A nanobody against a cystine transporter subunit

We start with a 123-residue nanobody, modelled against a short loop and the adjoining helix of a cystine transporter subunit from Gammaproteobacteria. Every structure and binding outcome here is a computed prediction, not a measurement.

Here is the target: MSARKNTISLPPYTISGIQALVKKGNEGTIKTAADLKGKKVGVGLGTNYEEWLRQNVQGVDVRTYDDDPTKYQDLRVGRIDAIPR

And here is the starting nanobody: QVQLVESGGGLVQAGGSLRLSCTASGRTDSLYYVAWFRQAPGKERDRVSAIYWSSGVTWYHDSVKGRFTISRDNAKNTVYLQMNSLKPEDTAVYYCAAIDKGNRYYGGKISYWGQGTQVTVSS

Computed backbone of the complex, before any changes:
Amino acid sequence: MSARKNTISLPPYTISGIQALVKKGNEGTIKTAADLKGKKVGVGLGTNYEEWLRQNVQGVDVRTYDDDPTKYQDLRVGRIDAIPR
Amino acid sequence: QVQLVESGGGLVQAGGSLRLSCTASGRTDSLYYVAWFRQAPGKERDRVSAIYWSSGVTWYHDSVKGRFTISRDNAKNTVYLQMNSLKPEDTAVYYCAAIDKGNRYYGGKISYWGQGTQVTVSS
């Protein structure tokens, strides 16, 4: 794993080392792309983020959204685990 | 500007096959992603399958995996949806949709829609 980006936390979420928004406090659990295996990851439908996940991350549960507010709300309430950035 | 035209819909018996075509015209070099959506009566429009224009990455809804295949013919600027083992539940208007490269960062912002083609699967 190359160097992780540390970023500011945003209530209720923050940036992980893989450049993904996660709930604050989950930065230690989701540090690399490999940590997304078995996780629920939210992306905008038809975006470069969906494309990247489907090409590069095995075993991820990709959850697609047609609007950003719903995607971020799902992260806030724990229906998904991460949002790539 | 891009125009999308669907064709290939029709009436078919359960277990049968159809191939839908979506032909793009205009500034097709601006396309990033093409998807098939369907809308059954009284239902919301749902994504059925998709292909990323350059990379060829594909996606299938679980309800169609193994039965539907999306493909692209670059020379004809056409995306196909091969639909095999059709079920009455597949009855819907099928829409071709595309995302322009300028929208690839915006979730769910379809840039272009086709007019739709009816698929009817009888029992």
């Amino acid at each position: 794993m190359s160097a992780r980006k540390n970023t500011i936390s945003l209530p209720p979420y923050t940036i992980s080392g893989i450049q993904a928004l996660v709930k604050k406090g989950n930065e230690g659990t989701i540090k690399t792309a490999a940590d997304l295996k078995g996780k629920k990851v939210g992306v905008g439908l038809g975006t470069n983020y969906e494309e990247w996940l489907r090409q590069n991350v095995q075993g991820v549960d990709v959850r697609t959204y047609d609007d950003d507010p719903t995607k971020y709300q799902d992260l806030r309430v724990g229906r998904i685990d991460a949002i790539p950035r | 500007q891009v125009q999308l035209v669907e064709s290939g819909g029709g009436l078919v018996q359960a277990g049968g096959s159809l191939r839908l075509s979506c032909t793009a015209s205009g500034r097709t070099d601006s396309l990033y992603y093409v998807a098939w959506f369907r809308q059954a009566p009284g239902k919301e429009r749902d994504r059925v399958s998709a292909i990323y224009w350059s990379s060829g990455v594909t996606w299938y809804h679980d309800s169609v995996k193994g039965r539907f295949t999306i493909s692209r013919d670059n020379a004809k600027n056409t995306v196909y949806l091969q639909m095999n083992s059709l079920k009455p539940e597949d009855t819907a208007v099928y829409y071709c949709a595309a995302i322009d490269k300028g929208n690839r960062y915006y979730g769910g912002k379809i840039s272009y829609w086709g007019q739709g083609t009816q698929v009817t699967v009888s029992s």

Numbering runs sequentially along each chain, not by an antibody scheme. The target's loop presents L45, G46 and T47, and its helix presents N48, E50, E51, R54 and Q55. The binder's Y32, in CDR1, and Y52, in CDR2, span both elements. Its Y33 and CDR3 residue I99 rest on the loop, while its framework R47 forms a salt bridge with target E50. This design is the current lead, and each new design is built from the current lead and compared with it.

The Y52F/S55A/N103G design's predicted affinity for the target is roughly maintained. In CDR2, F52 gives up tyrosine's hydrogen bonds to target T47 and E50 but lies against G46, E50 and E51. Binder A55 bonds to target E51 through its backbone, and G103 in CDR3 only grazes target T47. The two lost hydroxyls seem dispensable here, but we keep the starting design.

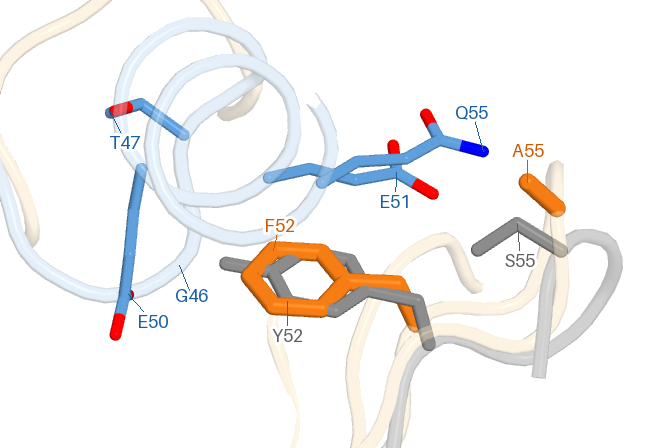
Y52F and S55A, with old side chains gray and new ones orange, beside target G46, T47, E50, E51 and Q55 in blue. In every panel, a dashed line is a polar contact in that particular model; the text follows the consensus of the predictions, so the two can differ.

Here's what Y32F/Y52E/I99A does to this binder: it sharply lowers predicted affinity. The variant has no reliable placement, so we reason from the old contacts. Binder I99 covered target G46, and Y52 sat against target E50 and E51, where another carboxylate would probably be repelled.

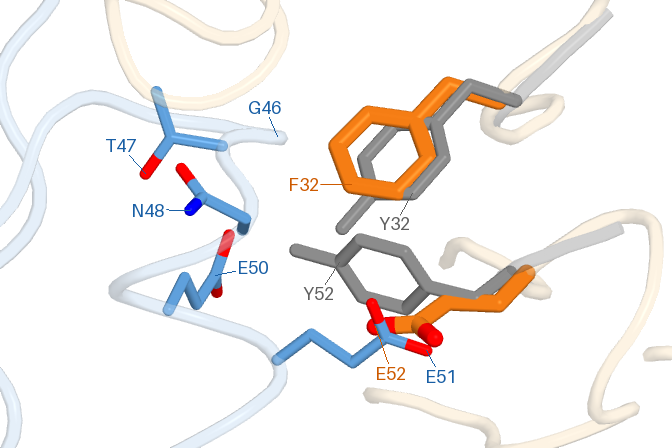
Y52E and Y32F, laid onto the earlier pose, near target G46, T47, N48, E50 and E51.

Now Y52F/S54K/R104Y. The predicted verdict: about neutral. In CDR2, F52 again keeps its ring on the target, while K54 finds no steady partner. In CDR3, Y104 leans on target N48 in place of arginine's backbone hydrogen bond, and binder Y32 lets go of target T47 and N48. These shifts may cancel, and none of the mutations is kept.

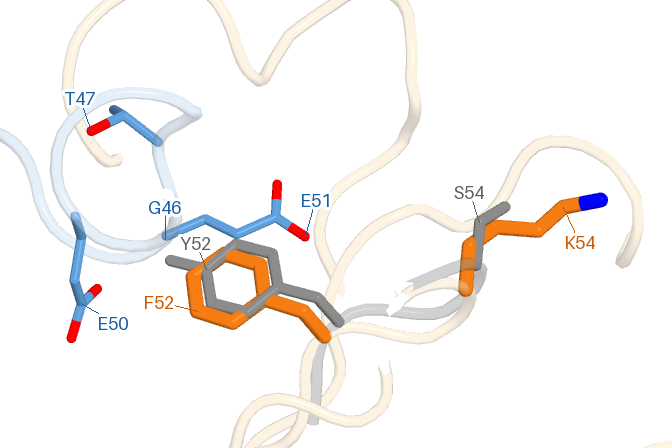
Y52F and S54K beside target G46, T47, E50 and E51.

For Y33S/Y106H/G108R, we compute weaker binding to the target. The pose is uncertain. Serine removes the ring that covered target L45 and G46, and arginine adds bulk where the CDR3 backbone bonded to L45. Either could hurt, whereas binder Y106 only brushed target T47.

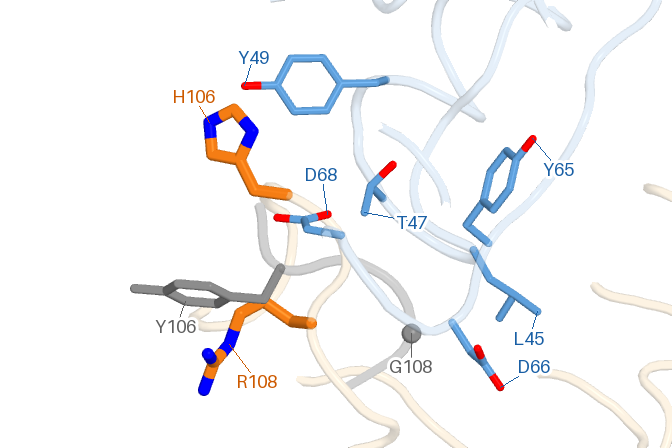
G108R and Y106H, laid onto the earlier pose, near target L45, T47, Y65 and D66.

Here's the takeaway for Y32E/R104Q/Y105L: predicted binding deteriorates badly. All three original residues met target N48, and no dependable pose emerges without them. Losing two rings may uncover that patch, and the new glutamate may be repelled by target E51.

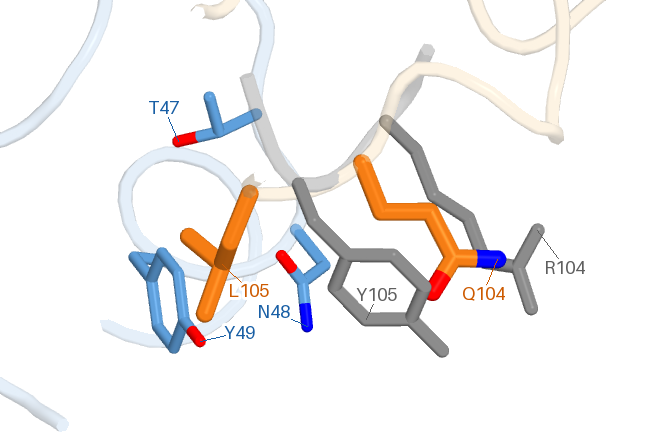
R104Q and Y105L, laid onto the earlier pose, near target T47, N48 and Y49.

With Y32F/Y33Q/Y52H/G108R on the binder, predicted binding is far down on the current lead. We cannot place this variant with confidence. All four positions contacted the target's L45 to T47 loop, so the damage could come from any of the three CDRs.

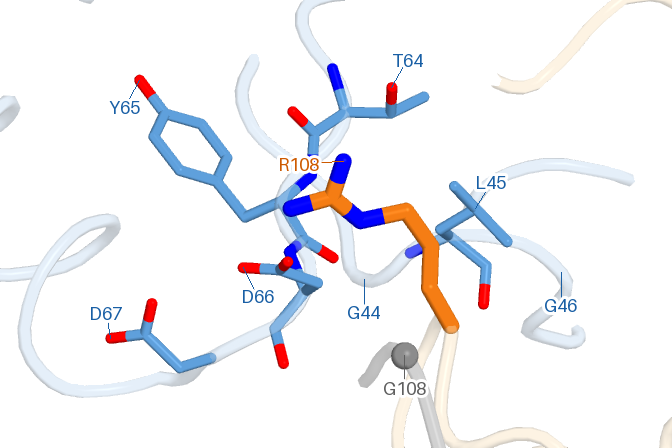
G108R, laid onto the earlier pose, near target G44, L45, Y65 and D66.

The Y32R/G107H/G108L design's predicted affinity decreases steeply. Arginine might seem a good partner for target E51, but no trustworthy pose supports that pairing. The two CDR3 glycines ran close to target L45, and larger side chains may not fit there.

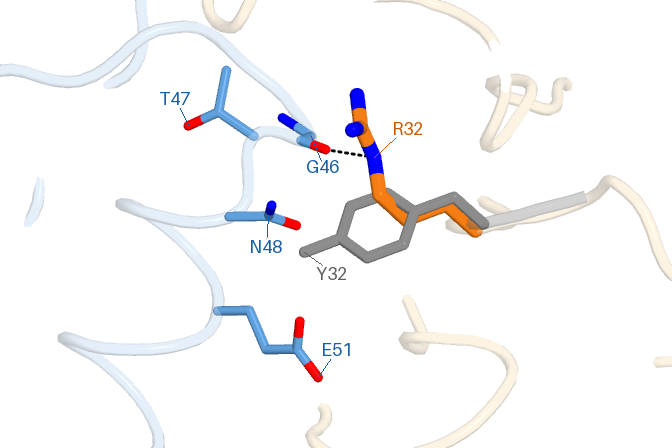
Y32R beside target G46, T47, N48 and E51.

Here's what Y32A/Y52W/W59R/G108N does: it leaves predicted affinity about unchanged. Binder A32 loses touch with the target, but W52 covers target G46, E50 and E51 and hydrogen-bonds to the loop's backbone. In CDR2, R59 still lies against target R54, now pairing like charges. Binder N108 trades the backbone bond with target L45 for contact with D66. Gains may offset losses, and the current lead stays.

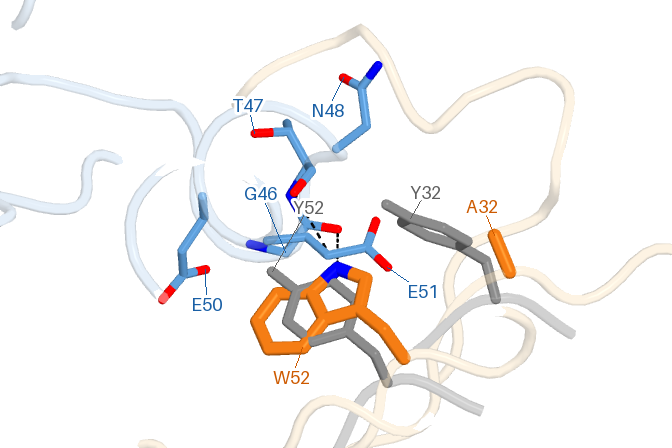
Y52W and Y32A beside target G46, T47, N48, E50 and E51.

Now Y32G/Y33K/Y52W. The predicted verdict: a large loss, with no settled pose. We just saw W52 tolerated alongside a small residue at binder position 32. Suspicion therefore falls on Y33K, which puts a charge where a ring covered hydrophobic target L45, though glycine could also loosen CDR1.

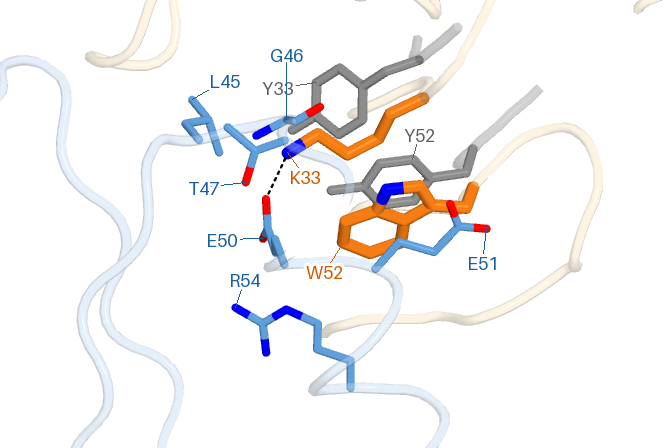
Y52W and Y33K beside target L45, G46, T47, E50 and E51.

For Y33F/Y106K/G108I, we compute weaker binding. Phenylalanine preserves the ring that met target L45, and binder Y106 was peripheral. Branched isoleucine may disturb CDR3's backbone bond to target L45, but the pose is too uncertain to tell.

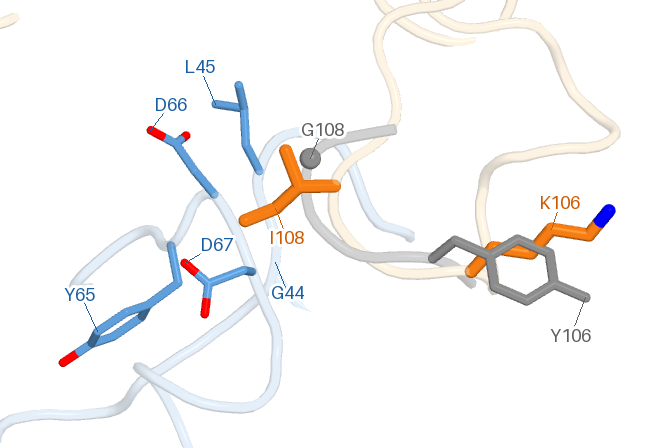
G108I and Y106K beside target G44, L45, Y65, D66 and D67.

The takeaway for Y32R/Y52D/I110H: predicted binding deteriorates severely. No clear pose emerges. Aspartate, like glutamate earlier, replaces a ring with negative charge beside target E50 and E51, a likely mismatch. The binder also loses its Y32 ring, while I110 in CDR3 only skimmed target L45.

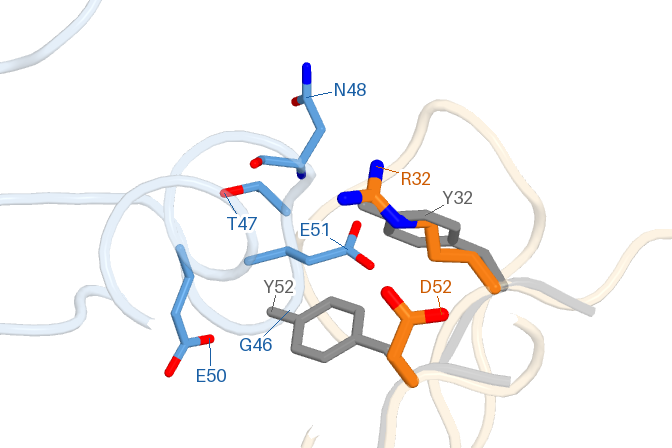
Y32R and Y52D, laid onto the earlier pose, near target T47, N48, E50 and E51.

With Y52F/S55A/W59Q/R104Y on the binder, predicted binding is far up on the current lead. Binder F52 lies across target G46, E50 and E51, the A55 backbone bonds to target E51, and Q59 takes over tryptophan's contact with target R54. Binder Y104 keeps the backbone bond to target N48, settles against T47 and N48, and adds a hydrogen bond to E51. Meanwhile, binder Y32 withdraws from target T47 and N48.

Notice that three of these mutations appeared in neutral designs. Only W59Q is new, and an uncharged polar amide may suit an arginine neighbour. But Y104 also engages more fully than before, so the credit belongs to the combination. All four mutations carry forward, and this becomes the current lead.

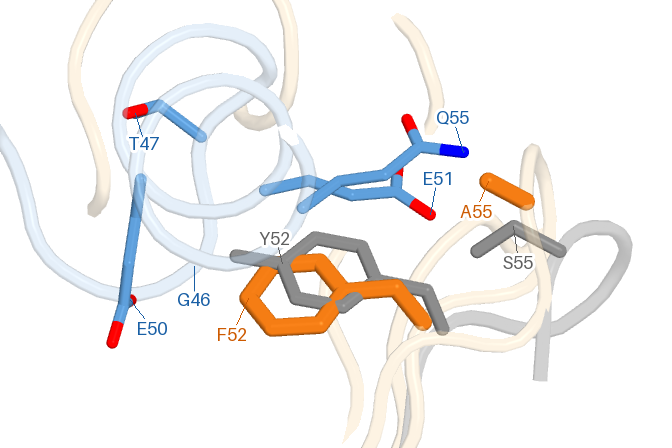
Y52F and S55A beside target G46, T47, E50, E51 and Q55.

The Y33I/S54W/A55V/Y104H design's predicted affinity decreases greatly, and its placement is unresolved. It replaces the tyrosines covering target L45 through N48 and enlarges two CDR2 residues near target E51. Lost packing and crowding are both plausible.

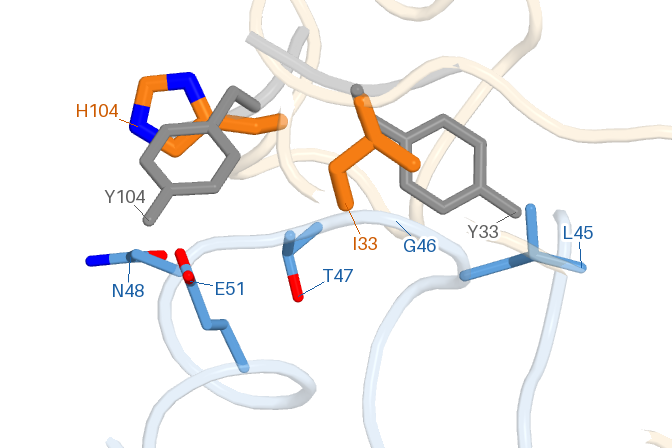
Y104H and Y33I, laid onto the earlier pose, near target L45, G46, T47, N48 and E51.

Here's what A55S/V57T/Y104G/Y105D does: it lowers predicted affinity by a wide margin. Both CDR3 rings on target N48 disappear, and threonine adds polarity where V57, in CDR2, rested on target E51 and Q55. Lost packing seems likely, though there is no reliable pose to check.

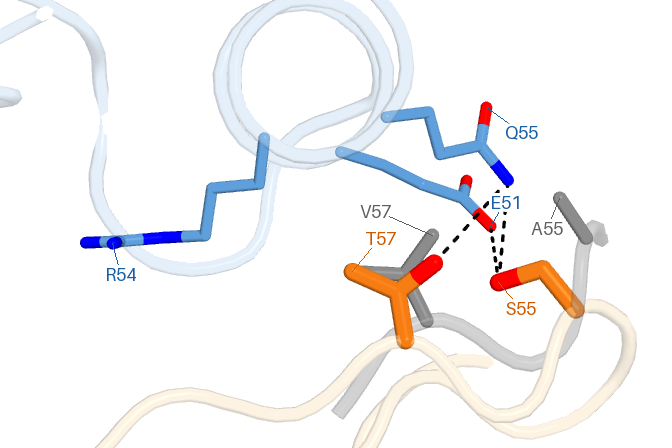
V57T and A55S beside target E51, R54 and Q55.

Now S54N/Y104H/Y105Q. The predicted verdict: a large loss. Binder H104 retains its hold on target N48 but loses the contact with T47 and the hydrogen bond to E51. Binder Q105 hardly reaches target N48, and binder N54 stays marginal. Although the binder's Y32 re-engages target N48 and E51, it apparently cannot make up for the two CDR3 tyrosines.

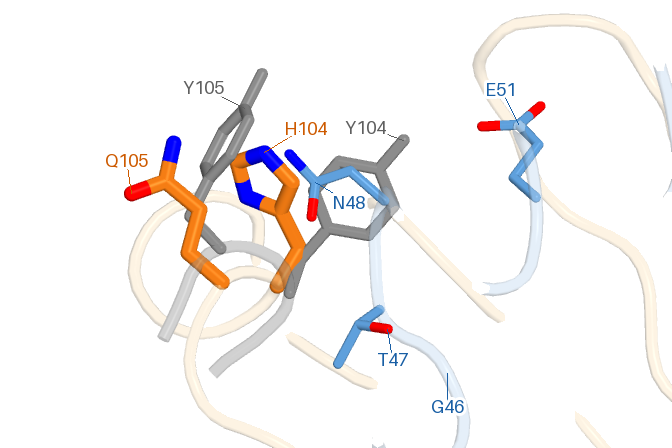
Y104H and Y105Q beside target G46, T47, N48 and E51.

For Y33F/F52R/Y105F, we compute much weaker binding, with no convincing pose. Arginine could complement target E50 and E51, but it sacrifices the ring that lay across them and G46. Shape may matter more than charge here, though the hydroxyls lost at binder positions 33 and 105 could also count.

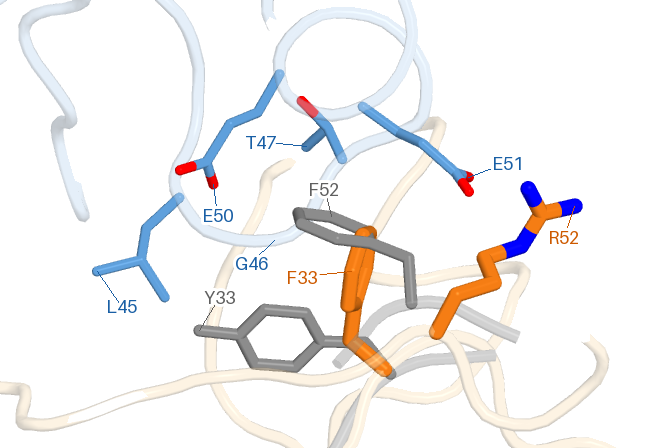
F52R and Y33F, laid onto the earlier pose, near target L45, G46, E50 and E51.

The takeaway for Y33L/A55N/Y104N: predicted binding deteriorates sharply. The geometry is uncertain, but leucine and asparagine probably cannot cover target L45 through N48 as the tyrosines did. Binder N55 also adds bulk near target E51.

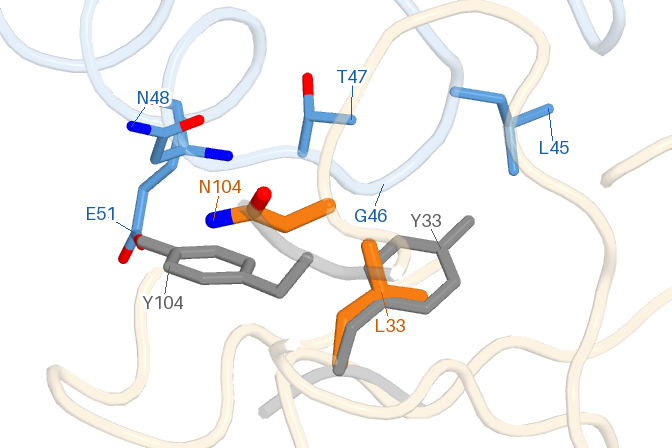
Y104N and Y33L, laid onto the earlier pose, near target L45, G46, T47, N48 and E51.

With V34T/N103G/I110V on the binder, predicted binding is up on the current lead. Position 34, in CDR1, has no steady target contact before or after. In CDR3, G103 and V110 only graze target T47 and L45 respectively, as their predecessors did. These contacts don't explain the gain, which might come from how the binder's loops settle. All three mutations carry forward.

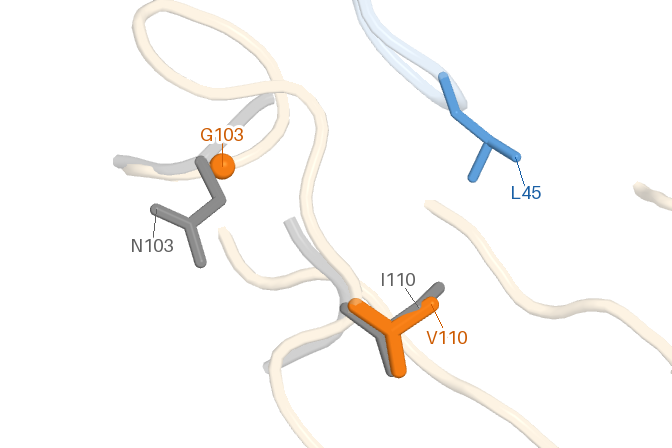
N103G and I110V with target L45.

That gives us the best design overall, V34T/Y52F/S55A/W59Q/N103G/R104Y/I110V. It is predicted to bind far better than the start, with moderate confidence in the modelled interface.

Here is its sequence: QVQLVESGGGLVQAGGSLRLSCTASGRTDSLYYTAWFRQAPGKERDRVSAIFWSAGVTQYHDSVKGRFTISRDNAKNTVYLQMNSLKPEDTAVYYCAAIDKGGYYYGGKVSYWGQGTQVTVSS

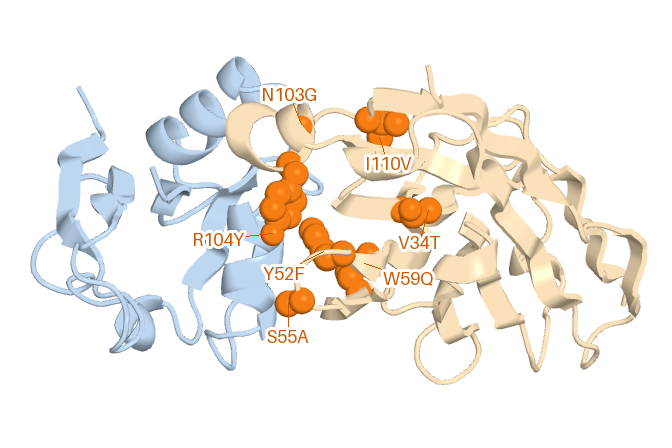
The whole final complex, with the target pale blue, the binder pale orange and side chains that differ from the start as orange spheres.

So what does this target want? At its L45 and G46, the predictions favor hydrophobic cover from binder Y33 and I99. The framework's F37 and R47 also lie against target L45, and that arginine pairs with target E50. Along the helix, they favor a binder aromatic such as F52 over target E50 and E51, a small A55 whose backbone reaches E51, a compact V57 against target Q55, and an uncharged Q59 beside target R54. Around target N48, they favor binder tyrosines at 104 and 105, with Y104 also bonding to target E51.

The predictions argue against charged residues at binder position 52, replacing Y33, giving up Y104 or Y105, and putting arginine, leucine or isoleucine at 108. Binder Y32 looks more negotiable than its starting contacts suggest. Because every design changes several residues together, these preferences are inferred from combinations, and no single mutation is shown to be enough on its own.